# Editing a minibinder against 5'(3')-deoxyribonucleotidase

The target is 5'(3')-deoxyribonucleotidase.

Target sequence: MVIFVDMDEVIADTYGAHIEIYNKQFSENLTLELCNGNEVWRMVPPERQQSVRDHARNRGFFRNLKPIKNAQVVLRKLNEKHEVYIASAAMQFPNSLEEKSDWLDEHLSFIPWQNRILCGHKHILLGDVLIDDRSYNLEKFDGRTLLFTSPHNIRTTGFERANNWLEVADKLL

Starting binder: PDYLTYEWDVVDSNGRKFLRINIRDRKRGVSSELYVAAVDGIPEAEQVQIIVNIFRRYRARKQ

This is the structural model for those sequences.
């Protein structure tokens, strides 16, 4: 099979990074539980919202993301049986191309560099499976879609859901 | 396929080389710009093969 896998909130923990940066930046104690399924920027005072949304424009944001639990192990197994591509939206932020590429070199070195796609719009891609946390990417994919659970999509319906990488393994391995 | 058109070049971003691909699907009316992190000195034939492999499923869709 040809499998496309999103990076942000599927393999790399951007949600947690926003919380950590915000708490350090403003001396606050925001937690995942307090965000209650909302985007992180929605949980801060209006005058701070743009600062949180701009985290991704800062040098080091994408380079220093933590891998999501079990992503590397399961992706290694999927790559042994299938053609796995990383498909990440990367055009909005000045440092994202290089930082995401360096991050993938460190954490997902078993994915061939030819299979690591940084793109504007994923709708151009045709394959058998798309794993993504955003419904707008899944809606246009002409194949099997797996909605990967992220804190911001816990109420999303209408898609086959995988709550973690172990569930992805049960579905695809 | 005839309805899938693409242009490509190699660009440098912050000391790292990328294969930049501009691609259009005329049947669906969608287009995108894609980047693949490349090593230095990839021959043009290999650049084309990378693009063909990414979009190989378009060949399975006739009509």
């Amino acid at each position: 099979m040809v499998i496309f896998v999103d990076m942000d909130e599927v393999i790399a923990d951007t949600y947690g990074a926003h919380i950590e940066i915000y708490n350090k930046q403003f001396s606050e104690n925001l937690t995942l539980e307090l965000c209650n399924g909302n985007e992180v920027w929605r949980m801060v005072p209006p005058e701070r919202q743009q600062s949180v949304r701009d985290h991704a424009r800062n040098r080091g944001f994408f380079r220093n993301l933590k891998p999501i639990k079990n992503a590397q192990v399961v992706l290694r197994k999927l790559n042994e049986k299938h053609e796995v591509y990383i498909a990440s939206a990367a055009m909005q932020f000045p440092n994202s191309l290089e930082e995401k590429s360096d991050w993938l070199d460190e954490h997902l070195s078993f994915i061939p560099w030819q299979n690591r796609i940084l793109c504007g719009h994923k709708h151009i891609l045709l394959g058998d499976v798309l794993i993504d946390d955003r419904s707008y990417n899944l809606e246009k994919f002409d194949g099997r879609t797996l909605l990967f659970t992220s804190p911001h999509n816990i109420r999303t319906t209408g898609f086959e859901r995988a709550n973690n990488w172990l569930e992805v393994a049960d579905k695809l391995l | 396929p005839d309805y899938l058109t693409y242009e490509w070049d190699v660009v440098d971003s912050n000391g790292r080389k990328f294969l930049r691909i501009n691609i259009r699907d005329r049947k669906r009316g969608v287009s995108s710009e894609l980047y693949v992190a490349a090593v230095d000195g990839i021959p043009e034939a290999e650049q084309v093969q990378i693009i063909v492999n990414i979009f190989r499923r378009y060949r399975a869709r006739k009509q």

All structures and binding effects here are model predictions rather than measurements, so experiments could tell a different story.

## The binder's third strand and helix

The first mutant is S32->Y, and computed binding drops sharply. On the binder's third strand, serine hydrogen-bonds to the backbone of target H121 and rests against H121 and I124. With tyrosine, the binder has no reliable placement, perhaps because the ring is too bulky so near the target's backbone. The starting design remains the incumbent, the best so far and the base for the next edit.

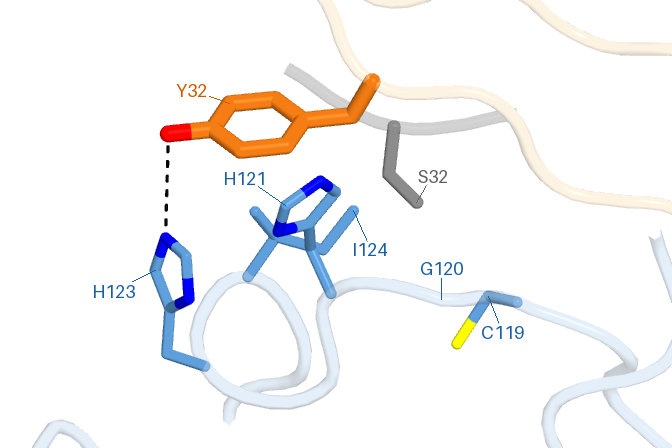
S32->Y, with the old side chain gray, the new one orange, and target residues including G120, H121 and I124 blue. The close-ups each come from a single predicted structure, whose polar contacts are dashed; the text goes by what most predictions agree on, which may be fewer bonds.

I50->R is predicted to strengthen binding greatly. From the binder's helix, isoleucine touches target W113 and Q114, while arginine keeps only W113. Arginine can lie favorably against an aromatic ring, which may help, although contacts also shift around target L97 and E98, leaving the cause uncertain. This mutant becomes the incumbent.

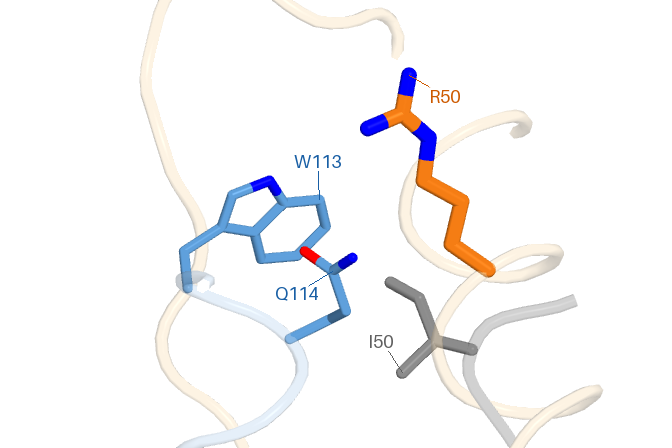
I50->R beside target W113 and Q114.

Y35->F + I51->V comes out far behind in the prediction. In the incumbent, binder Y35 lies against target M91 and L97 and pairs its backbone with L118, while I51 on the helix meets target W113. Both edits trim a side chain, but the mutant's pose is too uncertain to show which matters.

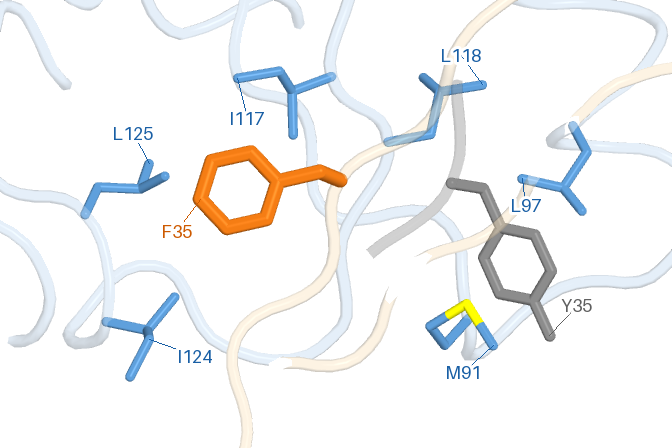
Y35->F overlaid on the earlier design's pose, near target M91, L97 and L118.

With Y35->F alone, computed binding goes down steeply. Phenylalanine lacks only the hydroxyl, and it keeps the contacts with target M91, L97 and L118. Elsewhere some contacts form and others vanish, including that of binder F55 with target I117, but nothing local explains so large a loss.

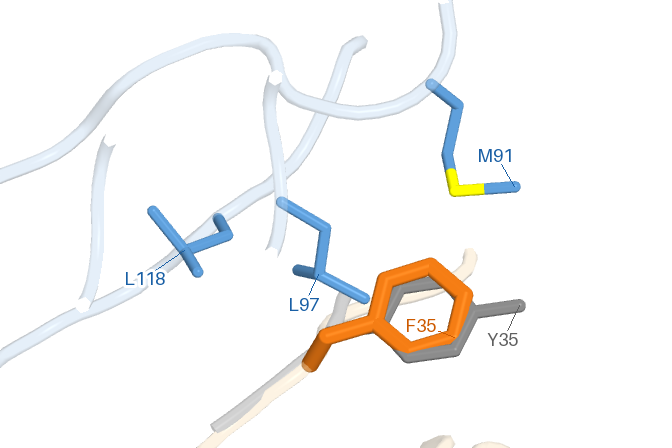
Y35->F with target M91, L97 and L118.

Y58->H is expected to enhance affinity. Near the end of the binder's helix, tyrosine touches target V2, F4 and Y85 and hydrogen-bonds to Y85. Histidine keeps that bond, trades F4 for L126 and adds a hydrogen bond to target E83. A compact ring with two nitrogens seems to suit this mix of greasy and polar neighbors. H58 joins R50 in the incumbent.

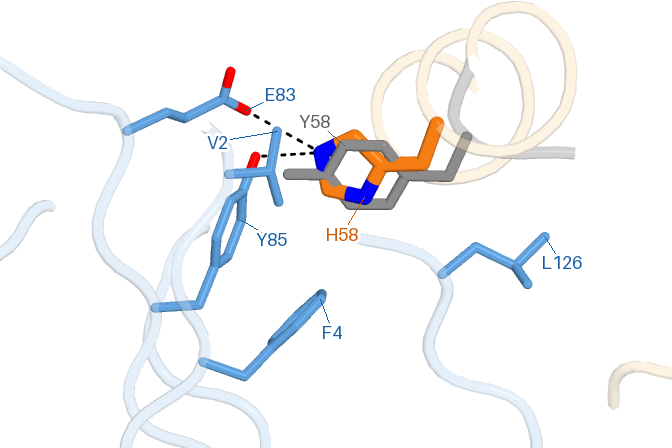
Y58->H among target V2, F4, E83, Y85 and L126.

## Across the sheet and toward target Y85

S32->D is predicted to weaken binding severely. Serine's hydrogen bond to the backbone of target H121 gives way to a complex with no dependable pose. Aspartate adds a charge and cannot donate a hydrogen bond as serine does, which may be costly in this version of the binder.

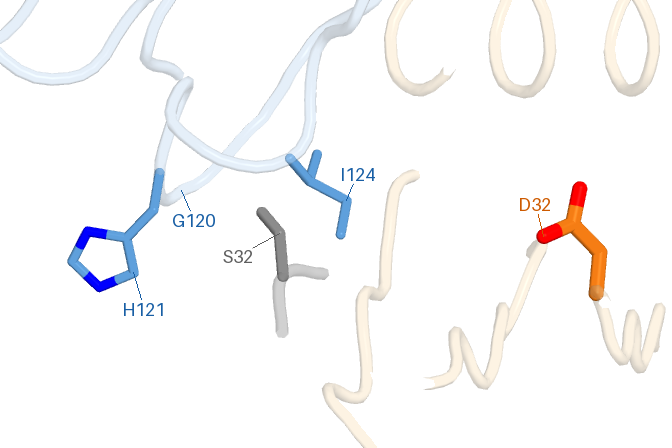
S32->D laid onto the earlier design's pose, with target G120, H121 and I124.

For Y35->F + I54->T, computed binding falls a long way. Binder position 35 keeps its contacts. On the helix, I54 spans target Y85 and Q114, whereas the smaller, more polar threonine reaches only Y85, and binder H58 loses its bond to target E83. Looser helix packing may contribute, but its effect cannot be separated from that of F35.

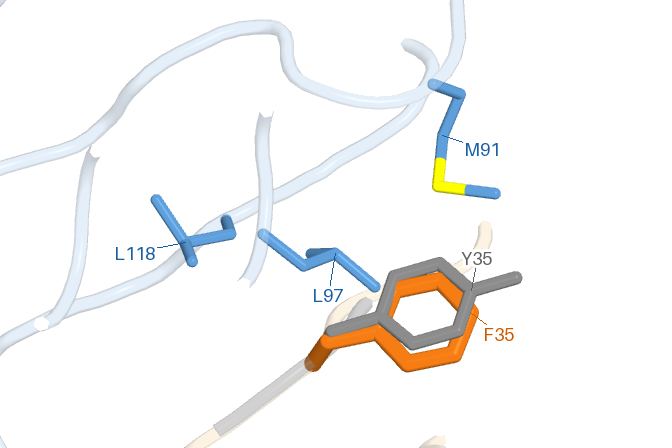
The Y35->F edit of this pair, beside target M91, L97 and L118.

F18->Y + Q47->N is expected to reduce affinity greatly. On the second strand, the new tyrosine stays against target L97 and turns a packing contact with S101 into a hydrogen bond. On the helix, the shorter N47 still reaches target W113, but binder I51 loses both W113 and Q114. The new bond may be poor compensation for lost packing, though either edit could be responsible.

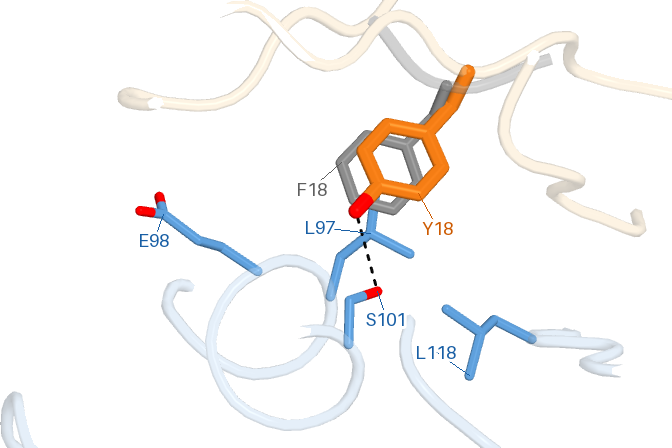
F18->Y near target L97, E98, S101 and L118.

H58->Q lands far behind the incumbent in the prediction. Glutamine retains only the contact with target L126, giving up V2 and the hydrogen bonds to E83 and Y85. Binder R57 now bonds to target Y85 instead. A flexible polar chain apparently cannot replace a ring that offers both a flat surface and well-placed hydrogen bonds.

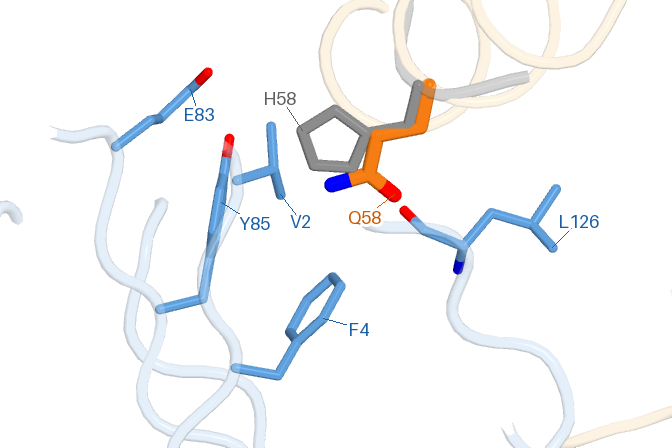
H58->Q with target V2, F4, E83, Y85 and L126.

S32->D + Y35->F is predicted to make binding much weaker. In the incumbent, binder S32 bonds to the backbone of target H121 and binder Y35 lies against target M91, L97 and L118, but the mutant's placement is too doubtful to say what survives. S32->D alone already costs this incumbent heavily, so it could account for the drop.

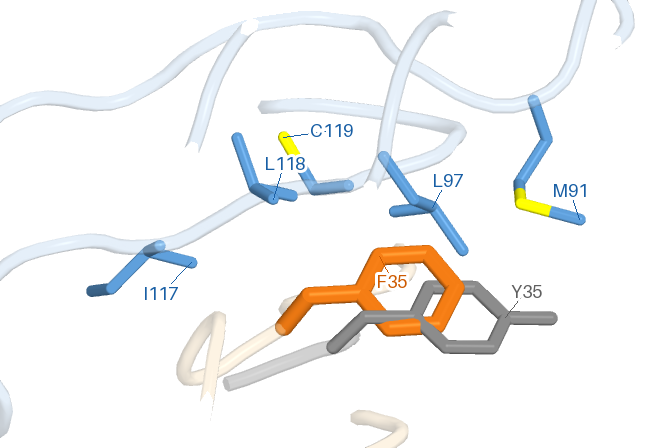
Y35->F set onto the earlier design's pose, beside target M91, L97, I117, L118 and C119.

K17->L sends computed binding sharply down. This lysine on the binder's second strand has no lasting contact with the target, yet the leucine mutant cannot be placed with any certainty. The contacts offer no explanation, though an effect on the binder's own fold is possible.

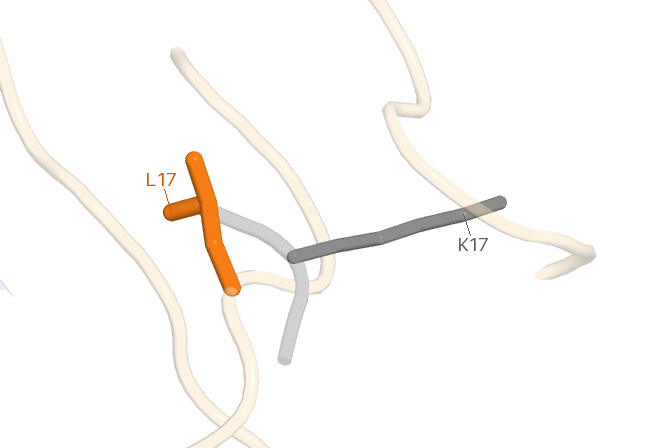
K17->L overlaid on the earlier design's pose, with no target residue near enough to appear.

## The loop at 26, the third strand and target W113

R26->P + S32->D comes out ahead in the prediction. Binder position 26 lies in a loop, where neither residue holds on to the target. Aspartate at 32 now hydrogen-bonds to the backbone of target G120, H121 and K122, where serine bonded only to H121, and it stays against I124. Binder D12 also ends its close approach to the like-charged target E98.

S32->D alone fares badly on this same incumbent, so proline makes the difference, perhaps by stiffening the loop and positioning the strand for aspartate to accept backbone hydrogen bonds. Proline is never tried alone, so aspartate's own contribution is unknown. Both edits enter the incumbent.

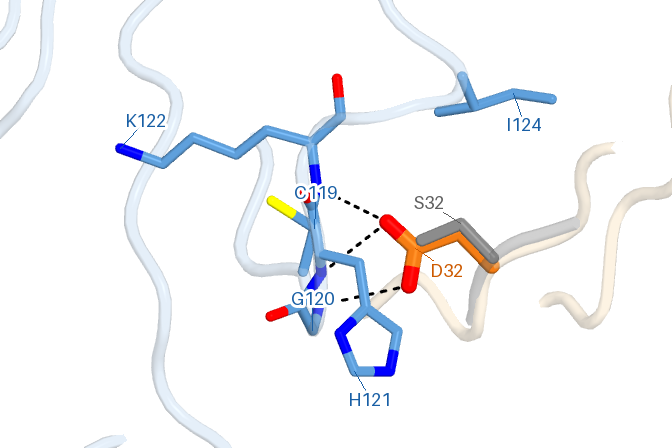
S32->D beside target C119, G120, H121, K122 and I124.

Q47->V is predicted to weaken binding by a wide margin. Glutamine on the helix leans against target W113, and with valine the binding pose becomes uncertain. Valine is shorter and branches near the backbone, so it may both reach less well and favor the helix less.

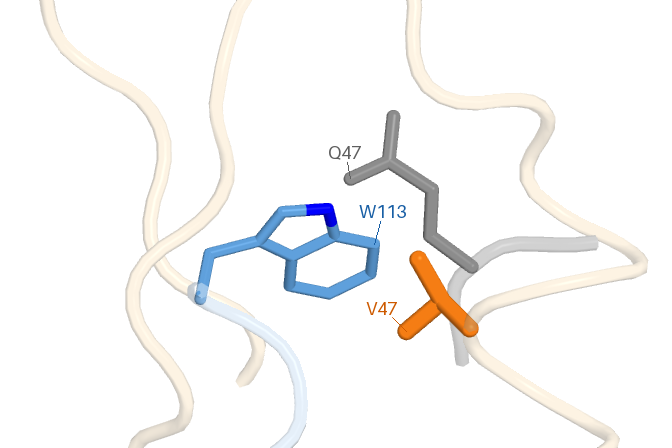
Q47->V next to target W113.

With L34->H, expected affinity is greatly reduced. This third-strand leucine only grazes target I117, L118, C119 and I124, yet histidine leaves the binder without a convincing pose. Those neighbors are nonpolar, so burying a polar ring among them is plausibly expensive.

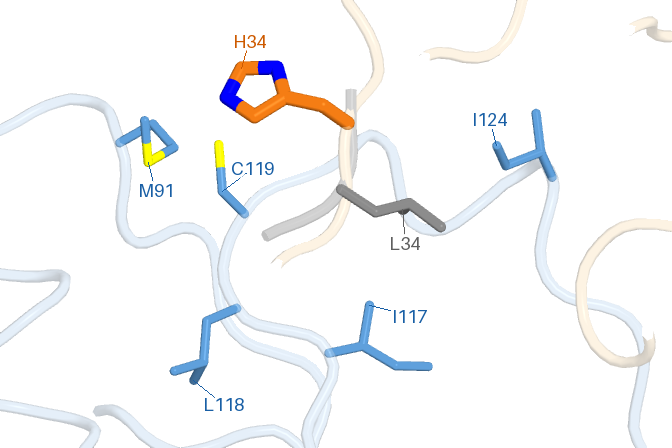
L34->H among target M91, I117, L118, C119 and I124.

D32->G + Y35->A brings a large fall in computed binding. Glycine removes the carboxylate that bonds to the target's G120–K122 loop, and alanine removes the ring covering target M91 and L97. No trustworthy pose emerges. Stripping both anchors from the third strand is the likely cause, with their shares unresolved.

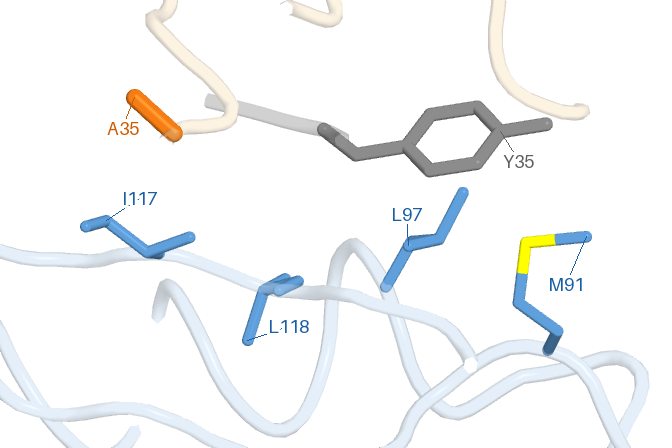
Y35->A superimposed on the earlier design's pose, with target M91, L97, I117 and L118.

The prediction puts Q47->M + H58->M far behind. Binder M47 still touches target W113. Binder M58 keeps target F4 and Y85 but loses V2, along with the hydrogen bonds that histidine makes in this incumbent to Y85 and the L126 backbone. That fits a preference for a polar ring at 58, although M47 may also contribute.

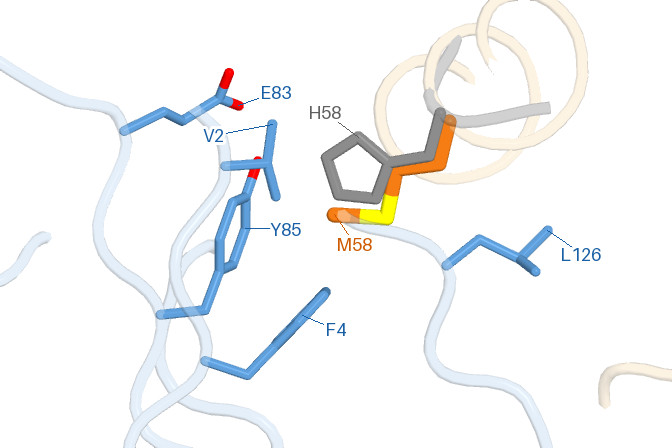
H58->M with target V2, F4, E83, Y85 and L126.

## Around target L97 and E98

Y35->W leaves computed binding about where it was. Tryptophan preserves the contacts with target M91 and L97 and the backbone bond to L118, and also rests against L118. The site seems to have room for a larger ring without rewarding it, and the incumbent keeps tyrosine.

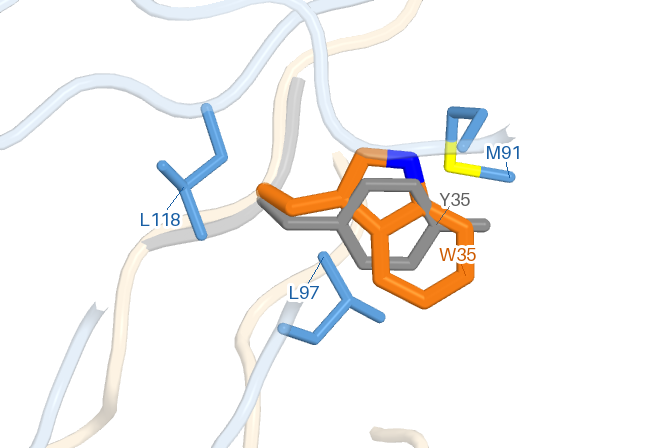
Y35->W against target M91, L97 and L118.

N14->Q + R61->K comes out roughly level in the prediction. In a binder loop, N14 hydrogen-bonds to target E98, while the longer glutamine bonds to target R59, N95 and the P94 backbone. On the helix, lysine swaps arginine's salt bridge to target D128 for one to E83 and loses V2. These sites seem to exchange partners at little cost, though opposing effects could cancel. Neither edit is kept.

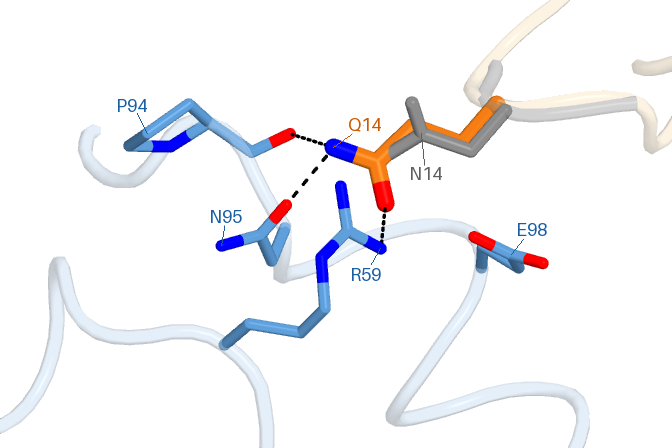
N14->Q near target R59, P94, N95 and E98.

Y35->F, made on the incumbent carrying P26, D32, R50 and H58, is expected to leave affinity essentially unchanged. The ring still meets target M91 and L97, and the backbone still pairs with L118. The same edit was costly earlier with those contacts equally intact, so the hydroxyl's value appears to depend on the rest of the binder. Tyrosine stays.

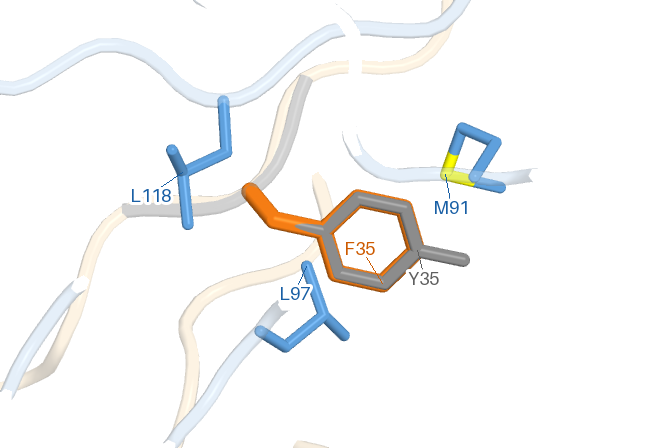
Y35->F alongside target M91, L97 and L118.

## The whole interface

The best design overall carries R26->P + S32->D + I50->R + Y58->H. It is predicted to bind far more strongly than the start, with a confidently modelled interface.

Final binder: PDYLTYEWDVVDSNGRKFLRINIRDPKRGVSDELYVAAVDGIPEAEQVQRIVNIFRRHRARKQ

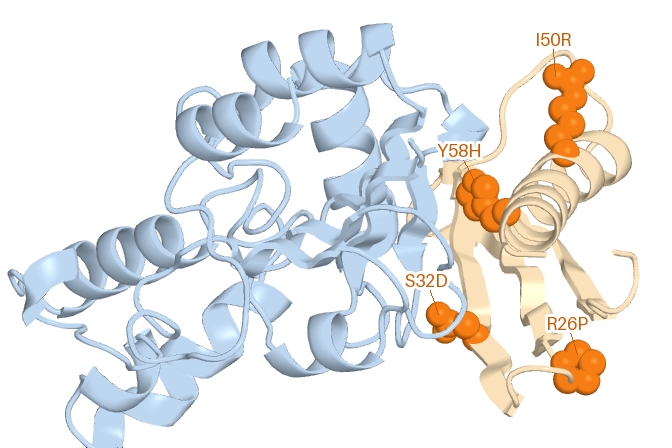
The final complex, with the target pale blue, the binder pale orange and the side chains that differ from the start as orange spheres.

The predictions favor a binder whose third strand pairs with the backbone of target L118. That strand wants a nonpolar residue at 34 and an aromatic ring at 35 over target M91 and L97, with tyrosine the safest choice. Position 32 wants a small hydrogen-bonding side chain facing the target's G120–K122 loop: serine, or aspartate when proline occupies 26. On the neighboring strand, binder F18 covers target L97 and S101, while binder R16 forms salt bridges with target D102 and D105.

Along the helix, the predictions favor keeping binder Q47 and I51 against target W113, and binder I54 against target Y85 and Q114. Arginine is preferred to isoleucine at 50, although it is not among the final design's direct contacts. At 58, histidine best combines packing with hydrogen bonding around target Y85.

The changes to avoid, by these predictions, are bulk at 32, aspartate there without P26, a polar ring at 34, valine at 47 and a flexible chain at 58. Residues without steady target contacts deserve care too, since edits at both 17 and 26 change computed binding.